# Mutational analysis of a minibinder against an Arcobacteraceae response regulator

The target was a response regulator from Arcobacteraceae.

Target sequence: MTLLYVEDDDITREELEYFLEKKALKLIVAKNGQEGLELFKKHNPDLVITDIQMPVMDGIQMIKAIKEINPQVQTVIVTTFSDVEYLFEAIKLNISNYLTKPLNLYALNETLFSVSKNIFLEKENKEIFNTLKQYKDVVDERSIVSKDGIITYINEPFEKISGYKKDELLGKSHNIISHPNIDKNIFKDM

Starting binder: MSEEEEREERRRQFAFFLNQIARAAQAGDYEQVRRILEEWAASGLSDIAERARRAFERYLEENQ

The predicted pose of the binder on its target:
Amino acid sequence: MTLLYVEDDDITREELEYFLEKKALKLIVAKNGQEGLELFKKHNPDLVITDIQMPVMDGIQMIKAIKEINPQVQTVIVTTFSDVEYLFEAIKLNISNYLTKPLNLYALNETLFSVSKNIFLEKENKEIFNTLKQYKDVVDERSIVSKDGIITYINEPFEKISGYKKDELLGKSHNIISHPNIDKNIFKDM
Amino acid sequence: MSEEEEREERRRQFAFFLNQIARAAQAGDYEQVRRILEEWAASGLSDIAERARRAFERYLEENQ
């Protein structure tokens, strides 16, 4: 897991950096939102942990820009009472979790575990989807049916499984292929 | 209660309610957000909870 940590206060940044080095495969550190955005573009981290109030570019502005590049990136905001007005601005950005200063190590570890699990699952789902799409293009037995139930498209796998030719089905009601003796994955309307 | 114990309790409440509100709002359950804000106001930290409530009201106006 590649982690981008953004914090403008030197003391706070040093304290959190110490813990994060032991949890991430690669730790990238920035001092403000503009530097964070530049490093995000360069390294494409899996997780961003950021403060909100920072010079040059604040954490909300940075996350907006990052999410335009990668909407699926996991983001964690580390905040204080002074930031409560930003809460609902951040909701539009799909923030993974909020932590407070000073950090509770247990809460940080639980957040890192949860986020790492989500990153793993999203990568696995993407691989499964691409595999299924590849197989779907080869063995797709589907037809496309208009709102009126008329078949408008048929691919070759569907012809083989249904036992019908394109000429027999295009422009016909999909009910022709709903007959009980068709024994597989035949598209049904309703 | 010592001043440090009060500050720690305030931080725990803040983190708890922030995450509860964020989850409810991302699910689009704004009635639940309102209920959580009421619980927060009732539990103490009325100044922080009131600021959060005002921020929620502004959010609703902008996203009508």

All structures and effects described here came from computational prediction and may not reflect real binding.

## Trial 1

The starting binder, the first template, received Ala22 to Leu and Phe56 to His. The original residues touched target Tyr98 and Phe88, respectively. The variant scored about level with the template, which was retained. Leu22 also reached target Ile91, Ile95 and Asn97, and His56 stayed against Phe88, but the broader contact brought no evident benefit.

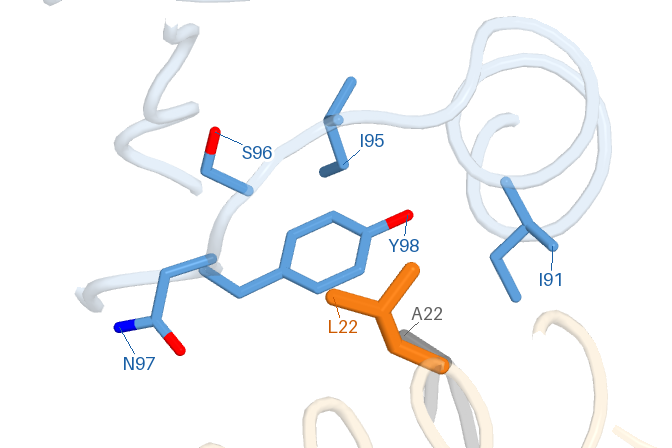
Ala22 to Leu near target Ile91, Ile95, Asn97 and Tyr98, with the old side chain gray, the new one orange and target residues blue. The close-ups each come from a single predicted structure, whose polar contacts are dashed; the discussion ignores those that don't recur across predictions.

## Trial 2

Arg10 to Leu, Leu18 to Glu and Arg51 to Thr were combined. Arg10 had touched target Phe81, and Leu18 target Leu87 and Tyr98. Arg51 had contacted target Val84, hydrogen-bonded to the Phe81 backbone and formed a salt bridge with Glu85. Predicted binding was far worse, and the mutations were dropped. No reliable complex emerged to show which was responsible.

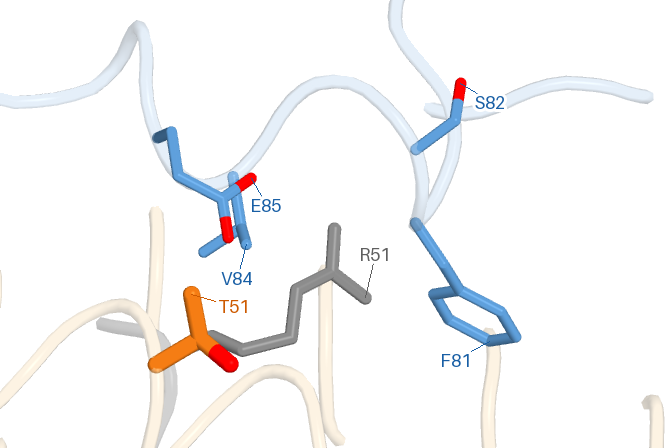
Arg51 to Thr, overlaid on the template's pose, near target Phe81, Val84 and Glu85.

## Trial 3

Leu18, against target Leu87 and Tyr98, was mutated to Arg, together with Ala55 to Leu beside target Phe88. This pair scored far below the template and was discarded. The binder's placement was uncertain, but a long cationic side chain may have fitted poorly at 18, or leucine may have crowded Phe88.

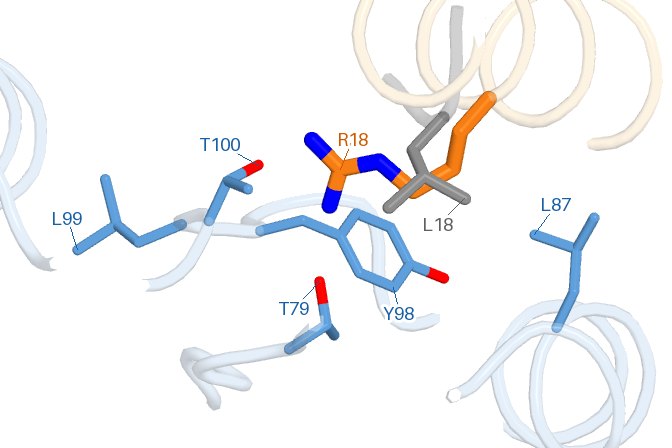
Leu18 to Arg near target Thr79, Leu87, Tyr98 and Thr100.

## Trial 4

Arg10 to Leu and Leu18 to Glu returned, with Ile48 to Thr. Arg10 and Ile48 had both touched target Phe81, and Leu18 target Leu87 and Tyr98. The variant was predicted to bind better and became the template.

Glu18 hydrogen-bonded to target Thr79 and Thr100 while still packing against Tyr98. The threonine hydroxyls plausibly made a carboxylate acceptable in these partly hydrophobic surroundings. Thr48 met target Val84, Leu10 made no stable contact, and binder Asn19 lost its hold on Tyr98. No single mutation could be credited, although the contrast with trial 2 pointed to the importance of positions 48 and 51.

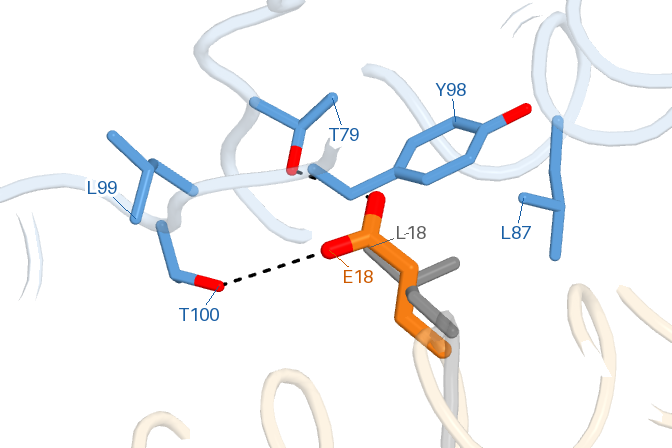
Leu18 to Glu near target Thr79, Leu87, Tyr98 and Thr100.

## Trial 5

The mutations were Ala25 to Pro, facing target Ile91, and Phe56 to Asn, facing target Phe88. By the model, binding became far less likely, so the template stood. No dependable pose was found. Proline may have disrupted the first helix, and asparagine lacked the ring that both Phe and His had offered Phe88.

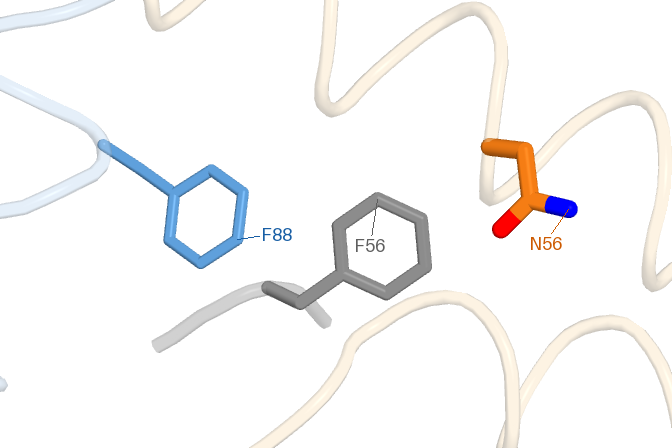
Phe56 to Asn, overlaid on the template's pose, beside target Phe88.

## Trial 6

Arg51 to Trp was paired with Tyr59 to Arg. Arg51 had engaged target Phe81, Val84 and Glu85, and Tyr59 lay against target Phe88. The variant scored far below the template and was set aside. Its binding mode was unresolved, though the indole may have been too bulky, or Phe88 may have needed its aromatic neighbor.

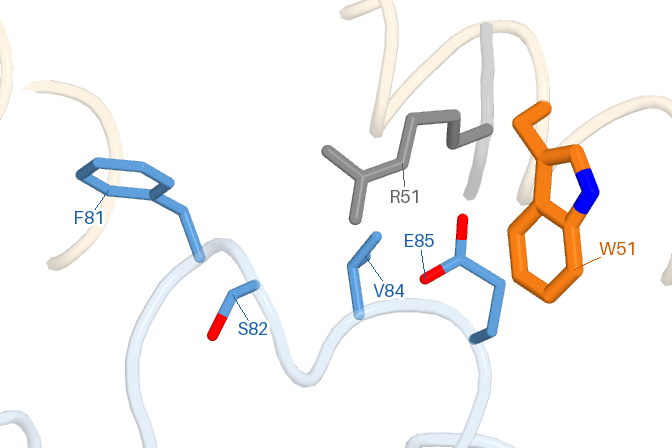
Arg51 to Trp, overlaid on the template's pose, near target Phe81, Val84 and Glu85.

## Trial 7

Gln26, hydrogen-bonded to the backbone of target Ile95, was mutated to Phe, and Glu62, salt-bridged to target Lys92, to Asp. The model predicted far worse binding, and neither was kept. The complex could not be placed reliably. Phenylalanine could not supply the side-chain hydrogen bond, and the shorter aspartate may have fallen short of the lysine.

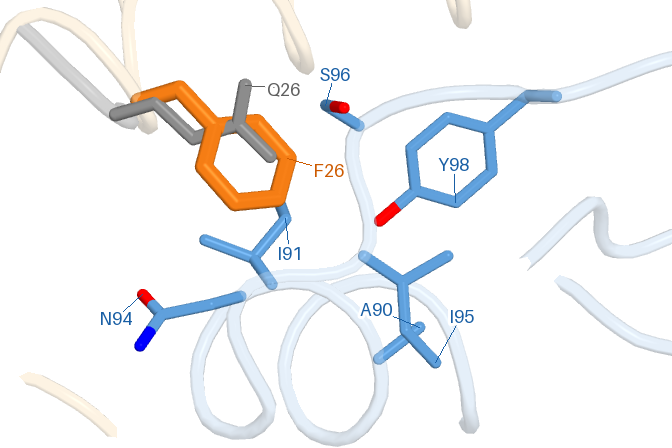
Gln26 to Phe, overlaid on the template's pose, near target Ile91, Asn94, Ile95 and Ser96.

## Trial 8

Phe14 to Tyr was tested with Ala25 to Arg and Tyr59 to His. Phe14 had nestled among target Thr79, Thr80, Phe81, Val84 and Thr100, while Ala25 touched target Ile91 and Tyr59 target Phe88. Far less likely to bind by the model, the variant was abandoned. It had no clear pose. An added hydroxyl at 14 or a large charged group at 25 could each have disturbed close packing.

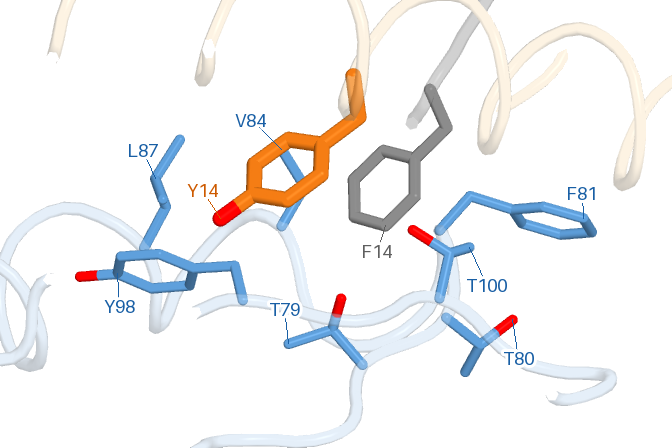
Phe14 to Tyr, overlaid on the template's pose, among target Thr79, Thr80, Phe81, Val84 and Thr100.

## Trial 9

Ala15, against target Thr100, was mutated to Thr, and Ala52, which grazed target Val84 and Phe88, to Met. The result scored far below the template, which remained in place. No convincing complex formed, perhaps because one or both sites lacked room for a larger side chain.

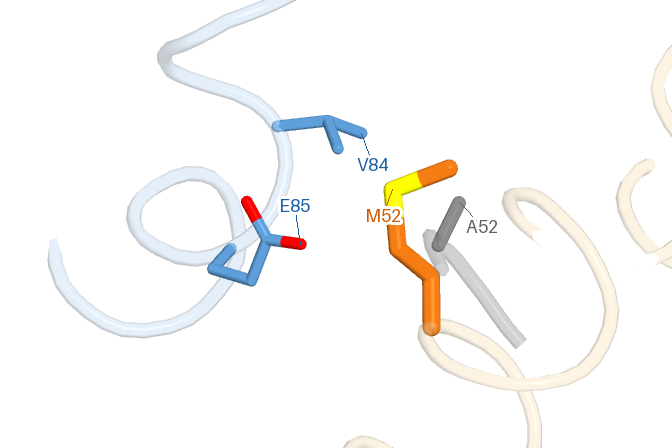
Ala52 to Met, overlaid on the template's pose, near target Val84 and Glu85.

## Trial 10

Trp40 to Met was combined with Asn63 to Gln. Trp40 had only brushed target Val84, and Asn63 had no persistent target contact. The variant scored above the template and replaced it.

Met40 made no stable target contact, and Gln63 just reached target Lys92. Elsewhere, binder Asn19 regained its hydrogen bond to the backbone of target Tyr98. Glu18 gained contact with target Leu87 but lost its bond to Thr100, and Phe14 and Ala15 drew away from target Thr79 and Thr100, respectively. The benefit may have come indirectly, through a reseating of the first helix.

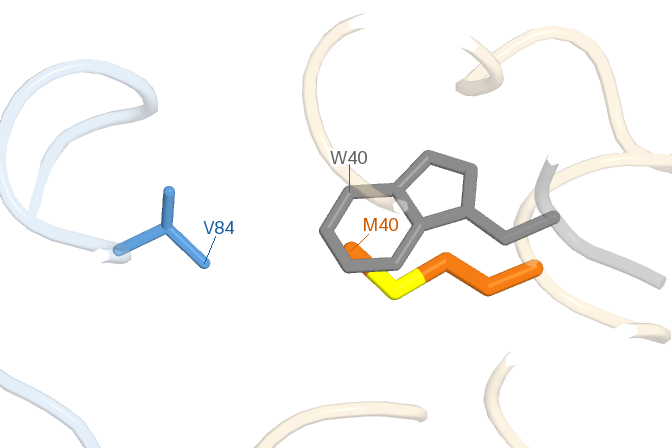
Trp40 to Met near target Val84.

## Trial 11

Arg7 to Glu, Gln26 to Asn and Arg51 to Thr were introduced. Arg7 had no lasting target contact, Gln26 bonded to the backbone of target Ile95, and Arg51 now only packed against target Val84 and Glu85. The combination was predicted to bind far worse and was rejected. Without a trustworthy pose, the three effects could not be separated.

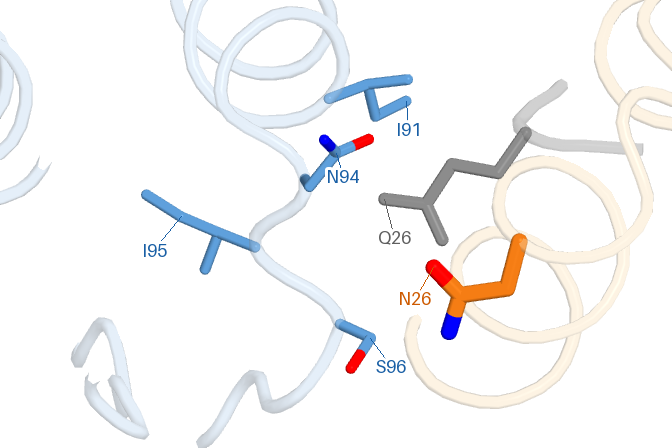
Gln26 to Asn, overlaid on the template's pose, near target Ile91, Asn94, Ile95 and Ser96.

## Trial 12

The mutations were Glu18 to Met, Arg51 to Lys and Phe56 to Tyr. Glu18 had hydrogen-bonded to target Thr79 and touched Leu87 and Tyr98. Arg51 had met target Val84 and Glu85, and Phe56 target Phe88. The variant scored far below the template and was not adopted.

Met18 kept the packing but lost the hydrogen bond, Lys51 touched only Val84, and Tyr56 remained on Phe88. The missing polar contact may have mattered, and new hydrogen bonds from binder Asn19 and Gln26 to target Asn97 and Asn94 evidently did not compensate.

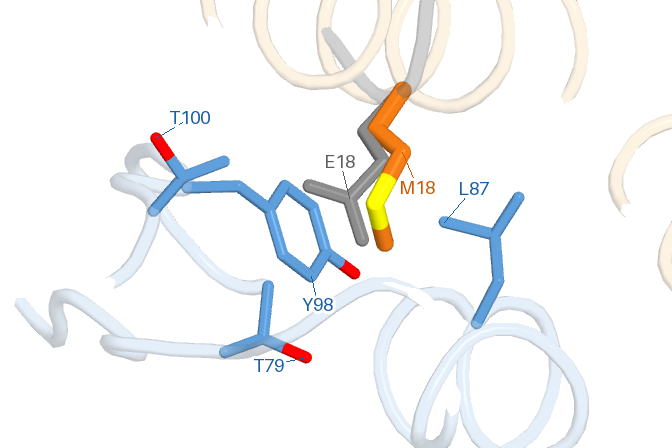
Glu18 to Met near target Thr79, Leu87, Tyr98 and Thr100.

## Trial 13

Gln26 to Asn, at the hydrogen bond to target Ile95, was paired with Gly44 to Glu in a loop without stable target contacts. Binding was far less likely, by the model, and the template was unchanged. Asn26 only skimmed the target around Ile95, and Glu44 found no partner. Binder Glu18 and Ala55 also lost contact with target Leu87 and Glu85, respectively. Asparagine was probably too short for the bond, though losing a flexible glycine may also have strained the loop.

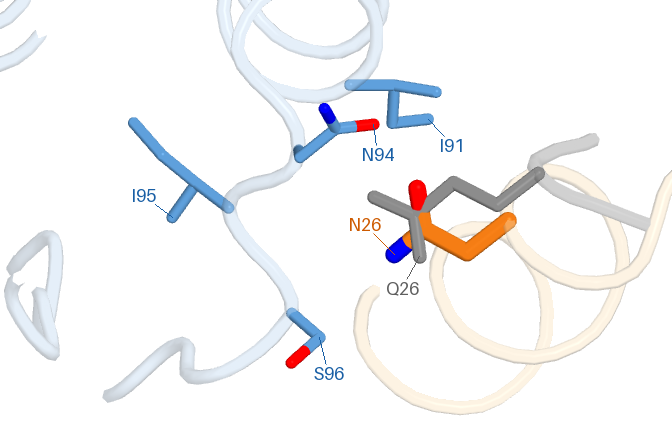
Gln26 to Asn near target Ile91, Asn94, Ile95 and Ser96.

## Trial 14

Ala22 to Met, Ala55 to Lys and Phe56 to Ile were made together. Ala22 had touched target Ile91 and Tyr98, Ala55 target Glu85 and Phe88, and Phe56 that same Phe88. Predicted to bind far worse, the variant was discarded. Its pose was indeterminate. Since leucine had been tolerated at 22, crowding at 55 or loss of the ring at 56 seemed the likelier cause.

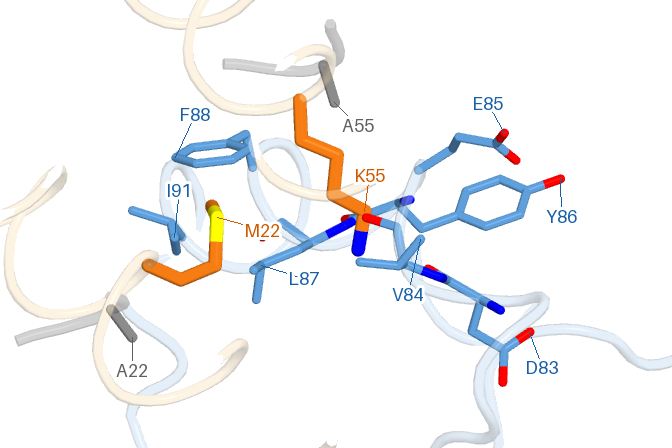
Ala22 to Met and Ala55 to Lys, overlaid on the template's pose, near target Glu85, Phe88 and Ile91.

## Trial 15

Arg7 to Glu, away from stable target contacts, was combined with Arg51 to Thr, beside target Val84 and Glu85. The pair scored far below the template and was dropped. No reliable complex emerged, and the earlier contacts offered little explanation. The Gln26 mutation had evidently not been necessary for the decline in trial 11.

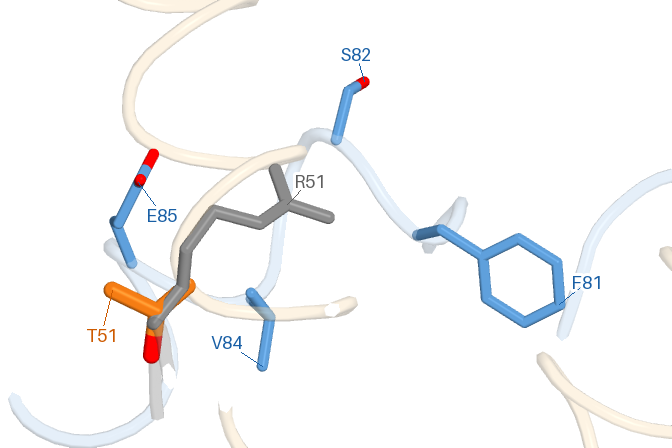
Arg51 to Thr, overlaid on the template's pose, near target Phe81, Val84 and Glu85.

## Trial 16

Gln26 to Asn accompanied Arg51 to Thr, altering the residues that met the target's Ile95 backbone and its Val84 and Glu85, respectively. The model rated binding far less likely, and the template was kept. The binder had no well-defined position. As in trial 13, the shortened amide at 26 was a plausible contributor.

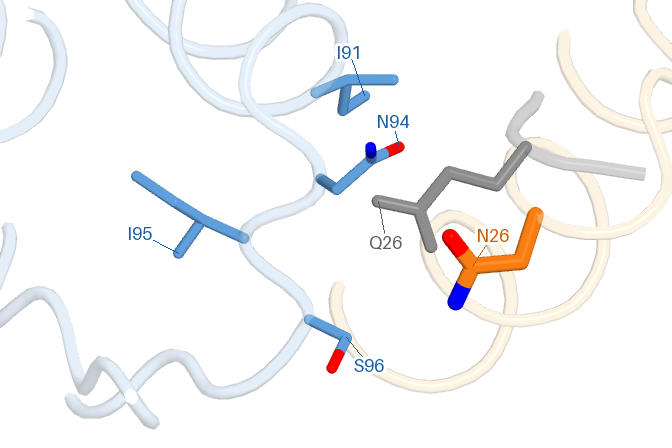
Gln26 to Asn, overlaid on the template's pose, near target Ile91, Asn94, Ile95 and Ser96.

## Trial 17

Phe14 to Leu was combined with Ala52 to Gly and Glu62 to Lys. Phe14 had packed against target Thr80, Phe81, Val84 and Thr100, Ala52 had grazed target Val84 and Phe88, and Glu62 had paired with target Lys92. Predicted binding was far worse, so none was retained. No credible pose remained. Leucine may have underfilled the site, glycine weakened the helix, or lysine repelled Lys92.

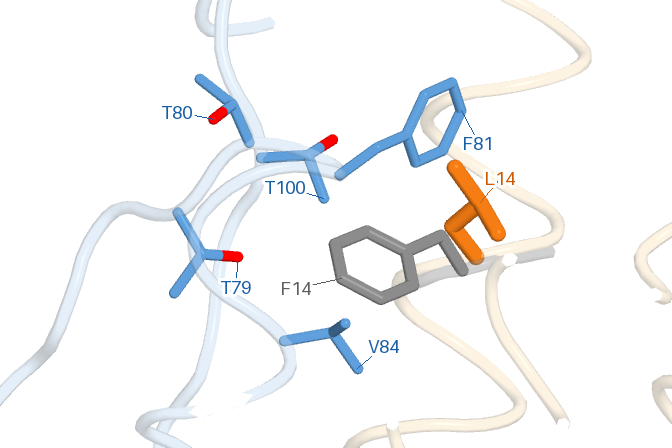
Phe14 to Leu, overlaid on the template's pose, near target Thr80, Phe81, Val84 and Thr100.

## Trial 18

Ser46 to Ala, at a site without stable target contacts, was paired with Arg51 to Thr, against target Val84 and Glu85. The variant was predicted to bind better and became the template.

Thr51 preserved both contacts, Ala46 made none, and binder Glu8 gained a hydrogen bond to target Asn104. Alanine may have stabilized the third helix. Every earlier variant containing Thr51 had scored far below its template, so its effect apparently depended on the accompanying mutations.

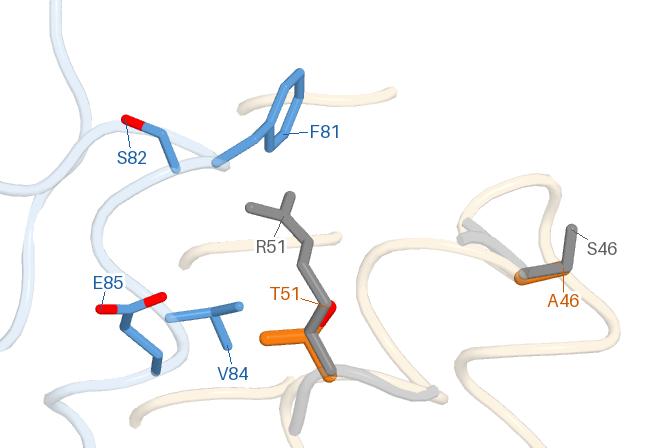
Arg51 to Thr and Ser46 to Ala, with target Phe81, Val84 and Glu85.

## The resulting design and the target's preferences

The trial 18 variant was the best overall, scoring far above the starting binder with a confidently predicted interface. It carried Leu10, Glu18, Met40, Ala46, Thr48, Thr51 and Gln63.

Final binder: MSEEEEREELRRQFAFFENQIARAAQAGDYEQVRRILEEMAASGLADTAETARRAFERYLEEQQ

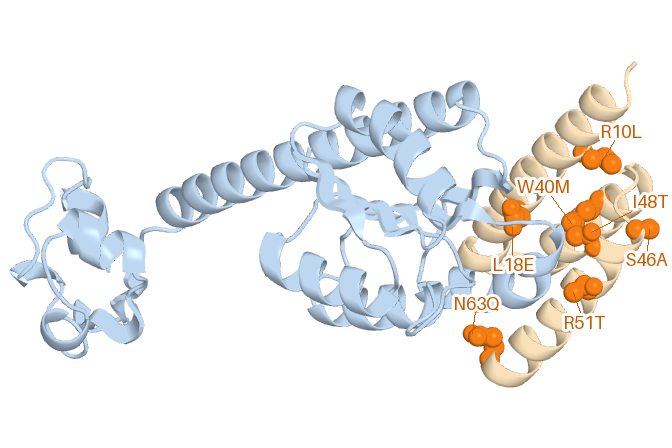
The final complex, with the target pale blue, the binder pale orange and side chains that differ from the start as orange spheres.

The predictions favored a hydrophobic center with well-placed polar contacts. Binder Phe14 packed beside target Phe81, Val84 and Thr100, while binder Ile21, Val33, Ala55, Phe56 and Tyr59 surrounded target Phe88, with a ring apparently preferred at 56. Alanines at binder positions 22 and 25 suited target Ile91. Among polar contacts, the model favored binder Glu18 at target Thr79, Asn19 at the target's Tyr98 backbone, the full length of Gln26 at its Ile91 and Ile95 backbone, and Glu62 opposite target Lys92. Threonines at 48 and 51 could sit against target Val84, the latter only in a suitable background.

Variants that enlarged binder Ala15, Ala52 or Ala55, put proline or arginine at 25, or replaced Phe14, Gln26, Tyr59 or Glu62 were all predicted to bind far worse. Because every trial combined mutations, these remained changes to treat with caution rather than individually established penalties.